Fitting a nanobody to interleukin-1

An arginine, long-stemmed and positively charged, projects from a β-strand near the start of this interleukin-1 from Perissodactyla, the odd-toed hoofed mammals. Here a 125-residue nanobody is varied against that target. All structures and outcomes are computed rather than measured.

Target: MCSLPMARYYIIKDADQKSLYLKAGQLLVGDPDSDNCCAEKICILPNRGLDRTKVPIFLGIQGGSRCLACVETGDGPSLQLEDVNIEDLYKGGEEATRFTFFQRSMGSAFRLEAAAWPGWFLCGPAEPQQPVRLTKESEPSPCTEFYFEQSR

Starting nanobody: QVQLQESGGGLVQAGGSLRLSCAASGHTSSIDAMGWFRQAPGKEREFVGAILLISDRTSYADSVKDRFTISRDNAKNTVYLEMNNLKPEDTAVYYCAAEKDYYLITRDFDDYDYWGQGTQVTVSS

Predicted starting complex, target first:
């Protein structure tokens, strides 16, 4: 077995400097201090099973023990937090596509497109303390623009 | 293994320009980013800038933004650092560095897997 790369951790913020953070099992966008929380260190590993030119990545929380997933709900895709270890996804699981986002550059920001649902992007709603969700590309919203600050 | 060789260093007057090159050889297909660090006398090695090889996205330290440009030549496996409007505080040994497997630029020198030998840049006032 080849050695596993160490995951890298990022604080992810939107254009208004609001951070991603966890409260009561939900990934929210807002001011973590107002909820007596800390910004979540988002764990990132590449999906080497997909076309590198699309920059496919996995996004983990809680040290990579849970991952963001894009799942069908009948009304379109929904963002879910699943109890899957990010390192297990890296090793090549059959269900990796629902955990994959394409990292799209936009100047100094990034958009995160669901690999399983082309045209759907991670979105941090403008309303305070709301869950991160998926939204269609056609919606005119800066809520899909995120900034990654490297953390240790 | 990957070998990195810098070239293009030298003495230049303040306000002048210089272009550094970094040629990569060996197993370069695993490299995701290449970049530049510098170390002035008595200081720690600091991030200057880097380029993602898959997308050509760049990132720069604030101190060099708008003055330095990173580009590359795919045919030659070479990355360039074009330095303009040089200042005495830019005097340092400049190191080329490369990292693999992450698809993201890092500013932490501990995250880079391969290093060149360094090239001296001296900016006189």
């Amino acid at each position: 077995m080849c050695s596993l790369p160490m995951a890298r951790y990022y604080i992810i913020k939107d254009a208004d400097q609001k951070s991603l953070y966890l409260k009561a099992g939900q990934l929210l966008v807002g001011d973590p201090d107002s909820d007596n929380c800390c910004a979540e260190k988002i764990c990132i590993l590449p999906n080497r099973g997909l076309d590198r030119t699309k920059v496919p990545i996995f996004l983990g929380i809680q040290g990579g023990s849970r991952c963001l997933a894009c799942v069908e709900t009948g009304d379109g895709p929904s963002l879910q937090l699943e109890d899957v270890n990010i390192e297990d996804l890296y090793k090549g699981g059959e269900e990796a596509t629902r955990f994959t986002f394409f990292q799209r550059s936009m100047g100094s920001a990034f958009r995160l497109e669901a690999a399983a649902w082309p045209g759907w992007f991670l979105c941090g709603p403008a309303e305070p303390q709301q869950p991160v969700r998926l939204t269609k590309e056609s919606e005119p919203s800066p809520c899909t623009e995120f900034y990654f600050e490297q953390s240790r | 293994q990957v070998q990195l060789q810098e070239s293009g260093g030298g003495l230049v007057q303040a306000g002048g320009s210089l272009r550094l090159s970094c040629a990569a050889s060996g197993h370069t297909s695993s490299i995701d980013a290449m970049g530049w660090f510098r170390q002035a006398p008595g200081k720690e090695r600091e991030f200057v800038g880097a380029i993602l090889l898959i997308s050509d996205r760049t990132s720069y330290a604030d101190s060099v933004k708008d003055r330095f440009t990173i580009s590359r030549d795919n045919a030659k496996n070479t990355v360039y650092l074009e330095m303009n409007n040089l200042k005495p505080e830019d005097t340092a040994v400049y190191y080329c560095a490369a990292e693999k497997d992450y698809y993201l630029i890092t500013r932490d020198f501990d995250d880079y897997d391969y290093w060149g030998q360094g090239t001296q840049v001296t900016v006189s006032s």

Numbering is sequential along each chain, with no antibody scheme. Every swap is in the binder, and each trial is made from, and compared with, the best design so far.

1. S30D+I54A+R57Q alters CDR1 and CDR2 of the starting design, which has no reliable pose from which to read contacts. The combination ranks better and is carried forward. Ala54 packs against target Arg52 and Thr53, Gln57 hydrogen-bonds to target Ser105 and the backbone of Gln103, and Asp30 makes no lasting contact. The new CDR2 contacts may anchor the pose, but no single swap can be credited.

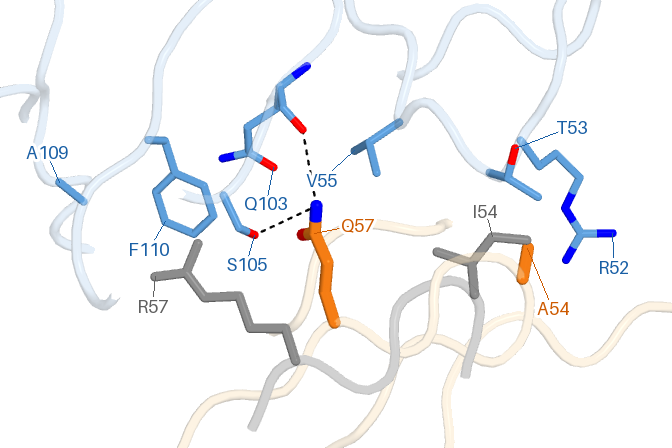
R57Q and I54A near target Arg52, Thr53, Gln103 and Ser105, with old side chains gray, new ones orange and target residues blue. Dashes in these pictures mark polar contacts in a single prediction; the text goes by what most predictions agree on, which may be fewer bonds.

2. D32N removes the charge from a CDR1 aspartate that forms a salt bridge with target Arg52. It ranks far worse, and no dependable pose remains. Because asparagine is nearly the same size, the negative charge is probably what matters.

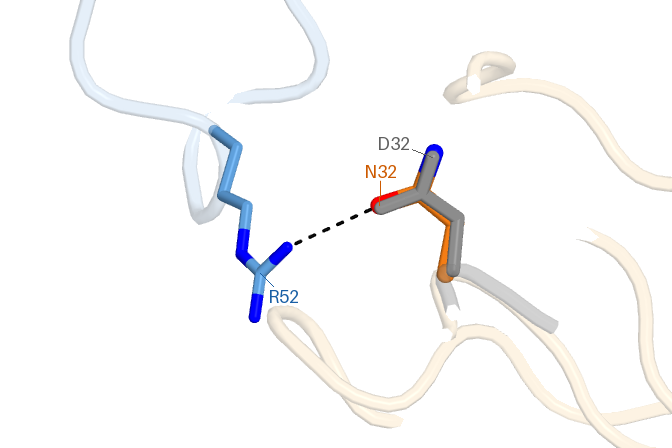
D32N beside target Arg52.

3. Y102I replaces a CDR3 tyrosine that lies against target Pro5, Arg8, Leu45 and Pro46 and hydrogen-bonds to the Met6 backbone. The swap is predicted to be severely damaging. The binder no longer docks convincingly, perhaps because a branched side chain with no hydrogen-bonding group fits poorly beside the arginine.

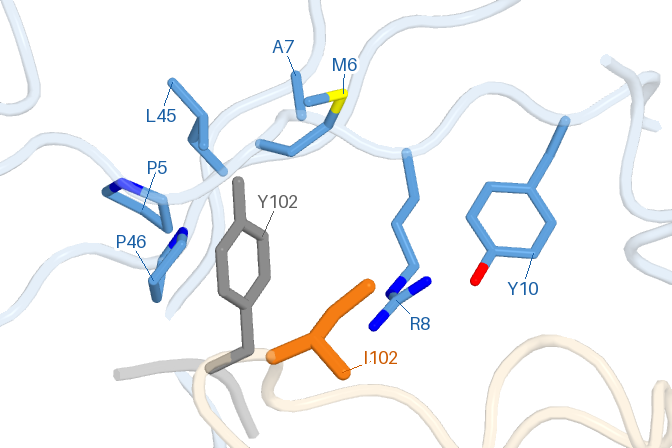
Y102I among target Pro5, Met6, Arg8, Leu45 and Pro46.

4. S55A takes the hydroxyl from a CDR2 serine resting on target Thr53. This ranks better and is kept. Alanine retains that contact, although binder Leu104 loses its packing on target Tyr10. The hydroxyl had no hydrogen bond to the target, so a plain methyl may be easier to bury.

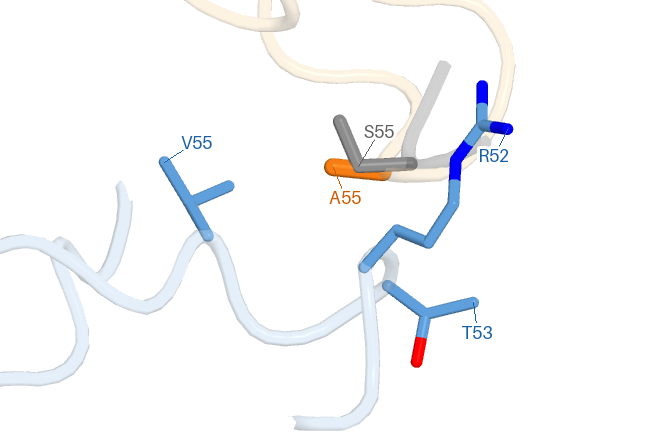
S55A near target Arg52, Thr53 and Val55.

5. A54I+L104I+T106S spans CDR2 and CDR3. Ala54 touches target Arg52 and Thr53; Leu104 packs on target Ile44 and Ile57 and bonds through its backbone to Arg8; Thr106 leans on target Arg8 and hydrogen-bonds to Gln150. The result ranks worse. Ile54 loses target Thr53, Ser106 loses Arg8, and Ile104 trades Ile57 for Tyr10, Gln103 and Phe148. Lost packing may outweigh the gains, though the swaps cannot be judged separately.

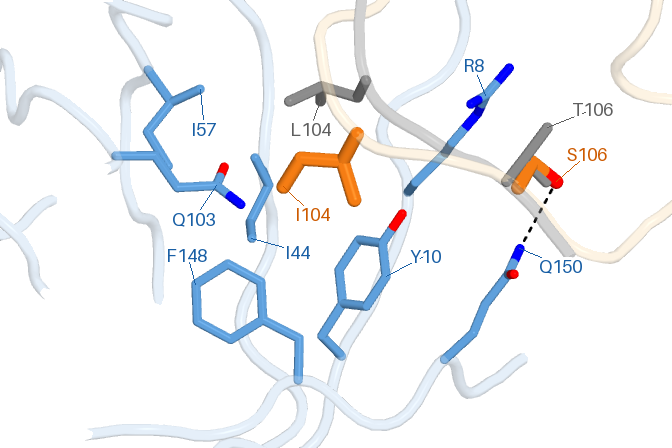
L104I and T106S near target Arg8, Tyr10, Ile44, Phe148 and Gln150.

6. A54S adds a hydroxyl to the alanine lying against target Arg52 and Thr53. The variant is predicted to bind more weakly. Serine gains a hydrogen bond to the target's Arg52 backbone but, like isoleucine before it, loses Thr53. A small nonpolar group seems to fit this helical patch best.

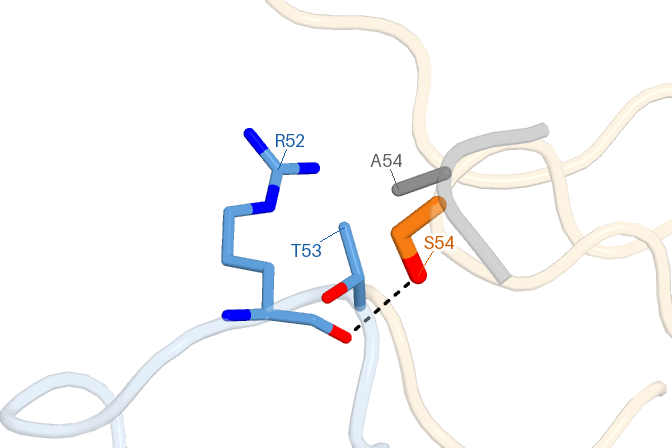
A54S beside target Arg52 and Thr53.

7. T106I exchanges the threonine that contacts target Arg8 and Gln150 for a purely hydrocarbon side chain. It ranks worse. Isoleucine still packs on the arginine but cannot hydrogen-bond to the glutamine, a likely cost. Binder Gln57 and Tyr102 also lose hydrogen bonds.

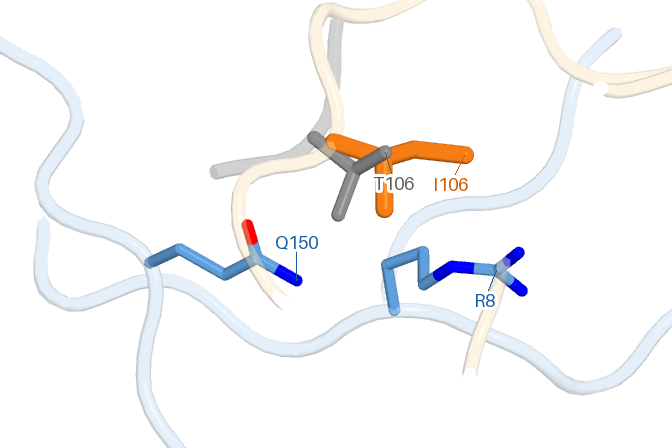
T106I with target Arg8 and Gln150.

8. Y102S shrinks the tyrosine that contacts target Pro5, Met6, Arg8, Leu45 and Pro46. The swap is predicted to be advantageous and joins the best design so far. Ser102 hydrogen-bonds to target Arg8, while binder Tyr103 leaves target Arg48 and Arg52 to pack on Arg8 and bond to the Met6 and Arg8 backbones. Serine apparently makes room for its neighbor while supplying a hydroxyl that isoleucine lacked.

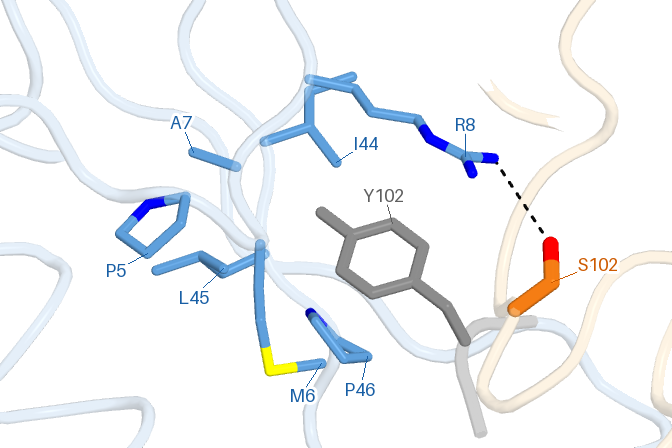
Y102S near target Met6, Arg8, Leu45 and Pro46.

9. E99I puts a hydrophobic residue in place of the CDR3 glutamate salt-bridged to target Arg8. The design ranks far worse. Isoleucine only grazes the arginine, and the binder shifts, gaining CDR1 contacts with target Arg48 and Arg52 but losing the bond from Ser102 to Arg8. The charge pair probably holds CDR3 in position.

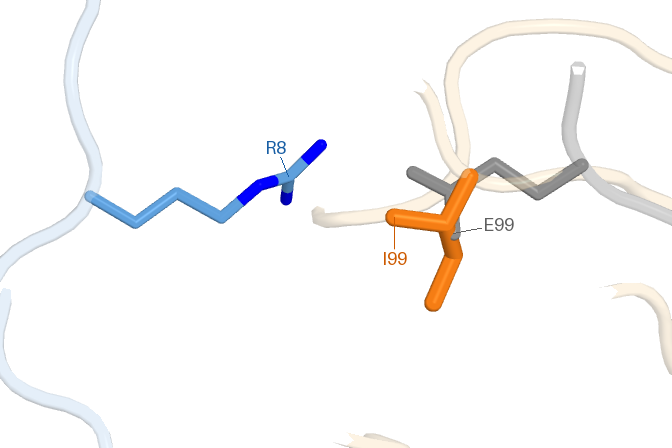
E99I beside target Arg8.

10. L104Q makes a polar residue of the leucine that now packs on target Tyr10 and Ile44 and bonds through its backbone to Arg8. Weaker binding is predicted. Glutamine keeps the packing and reaches target Phe148 and Gln103, but the backbone bond disappears, as do the bonds from binder Tyr103 to target Met6 and Arg8. An amide in this largely hydrophobic patch seems to unseat the loop.

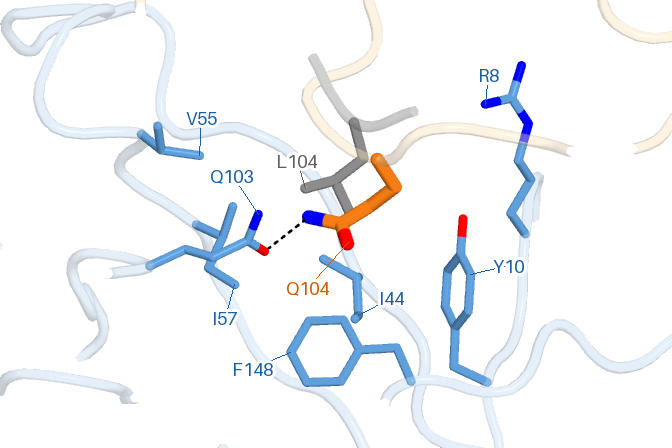
L104Q among target Arg8, Tyr10, Ile44, Gln103 and Phe148.

11. S29G trims a CDR1 serine that has no persistent contact with the target. The swap is predicted to be tolerated, ranking about the same, and is not adopted. Glycine makes no steady contact either, as expected of a position outside the interface.

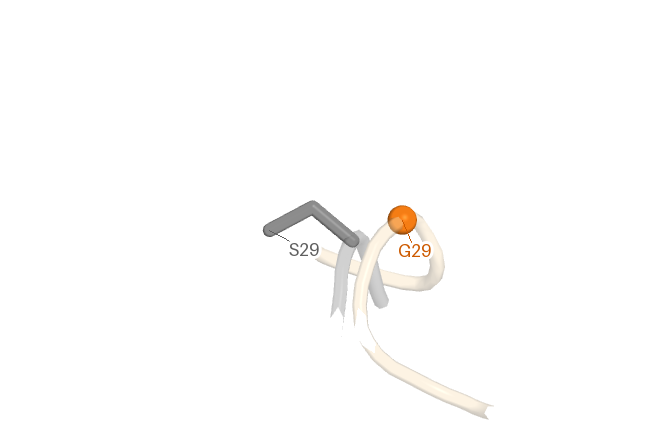
S29G, with no target residue close enough to draw.

12. T106A shortens the threonine that packs on target Arg8 and hydrogen-bonds to Gln150. This ranks worse. Alanine scarcely reaches either residue, and a new bond from binder Asp111 to target Gln150 does not appear to compensate. Together with T106I, this suggests that threonine serves by offering both a hydroxyl and modest bulk.

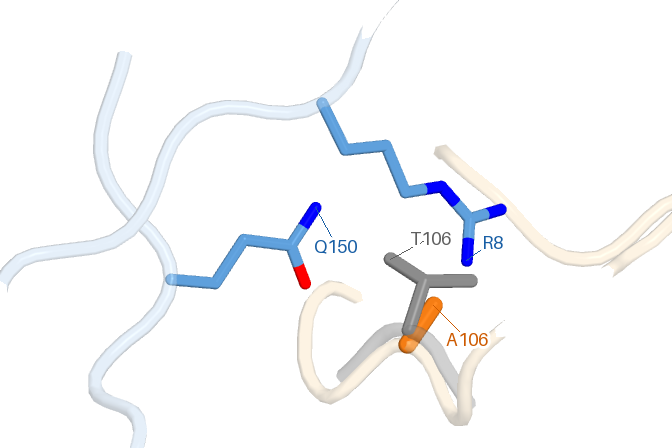
T106A with target Arg8 and Gln150.

13. Y103N replaces the binder tyrosine that packs on target Arg8, Ile44, Leu45 and Pro46 and hydrogen-bonds to the Met6, Arg8 and Ile44 backbones. The variant is predicted to bind much more weakly. Asparagine keeps only the packing on target Pro46 and finds a bond to the Pro56 backbone. It is probably too small to cover the surface that the ring spans.

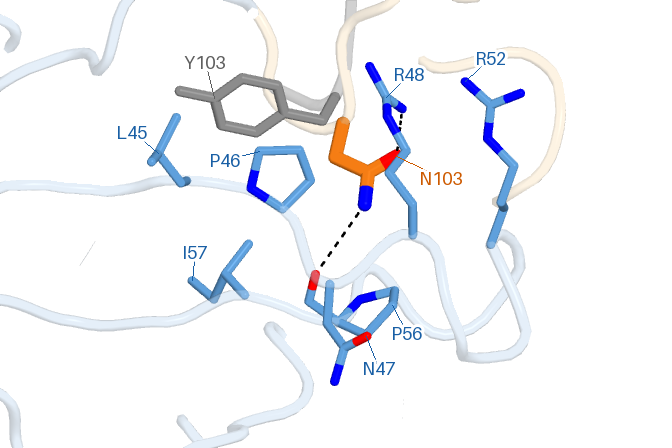
Y103N near target Leu45, Pro46 and Pro56.

14. S102D places a negative charge on the position that hydrogen-bonds to target Arg8. It ranks worse, even though aspartate forms a salt bridge with that arginine. The contacts alone do not explain this. Possibly a second carboxylate is redundant when binder Glu99 already pairs with the same residue.

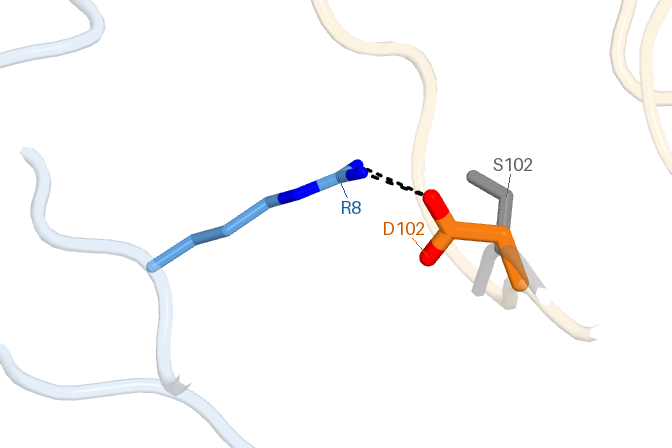
S102D beside target Arg8.

15. A55G removes the methyl group that rests on target Thr53. The change is predicted to be strongly damaging. Glycine only brushes target Thr53 and Val55, the pose moves, and binder Gln57 and Tyr103 lose hydrogen bonds. Serine and alanine both packed here, so the missing side chain, perhaps with added loop flexibility, is the likely cause.

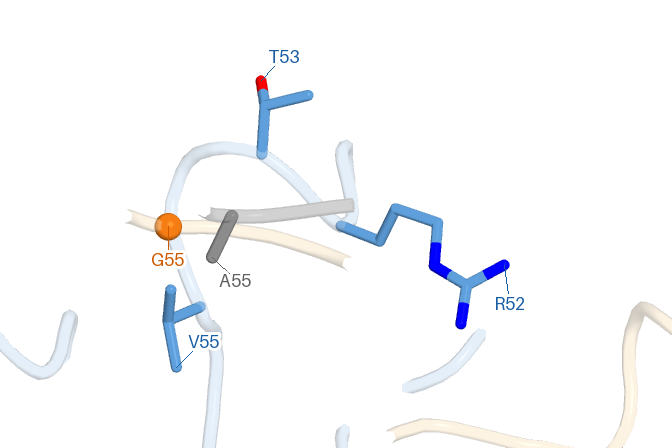
A55G near target Arg52, Thr53 and Val55.

16. Q57Y+L104I+T106S alters three contacting residues. Gln57 hydrogen-bonds to target Gln103 and Ser105 and packs on Phe110; Leu104 engages target Arg8, Tyr10 and Ile44; Thr106 meets target Arg8 and Gln150. The combination ranks far worse. Tyr57 packs on target Ser105 and Phe110 without hydrogen-bonding, the pose shifts, and binder residues 103, 104 and 106 all let go of target Arg8. These losses plausibly explain the drop, but the blame cannot be assigned to one swap.

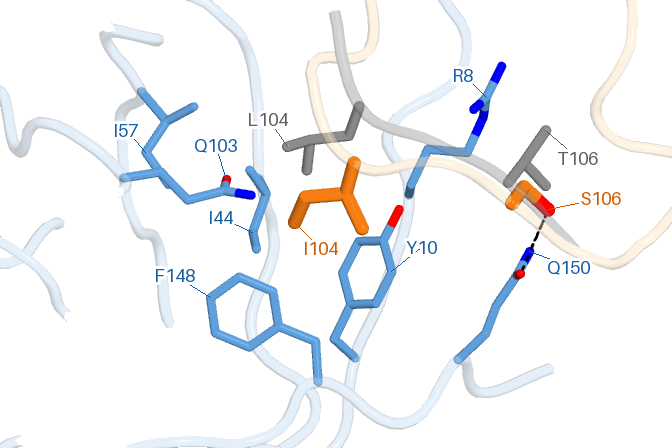
L104I and T106S among target Arg8, Tyr10, Ile44, Phe148 and Gln150.

The best design overall comes from trial 8 and carries S30D+I54A+S55A+R57Q+Y102S. It ranks far better than the start and is predicted to bind more tightly, although confidence in its modelled interface is only moderate.

Final nanobody: QVQLQESGGGLVQAGGSLRLSCAASGHTSDIDAMGWFRQAPGKEREFVGAILLAADQTSYADSVKDRFTISRDNAKNTVYLEMNNLKPEDTAVYYCAAEKDSYLITRDFDDYDYWGQGTQVTVSS

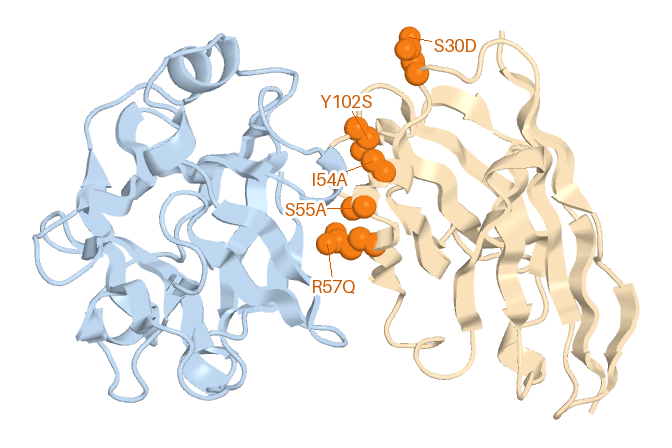
The final complex, with the target pale blue, the binder pale orange and side chains that differ from the start as orange spheres.

The predictions favor a binder whose CDR3 gathers around target Arg8, with an acid at 99, a small neutral hydroxyl at 102, tyrosine at 103, hydrophobic leucine at 104 and threonine at 106, which also bonds to target Gln150. The backbones of binder Ile105 and Arg107 bond to target Tyr10 and Gln150, and binder Asp108 pairs with target Arg152, though these positions go untested.

At the target's helical Arg52 and Thr53, the predictions favor an acid at binder position 32 and alanines at 54 and 55. Glutamine at binder position 57 supplies hydrogen bonds to target Gln103 and Ser105, but is never varied alone. They argue against removing the charge at binder position 32 or 99, an acid or isoleucine at 102, asparagine at 103, glutamine at 104, glycine at 55, serine at 54, and loss of the hydroxyl at 106.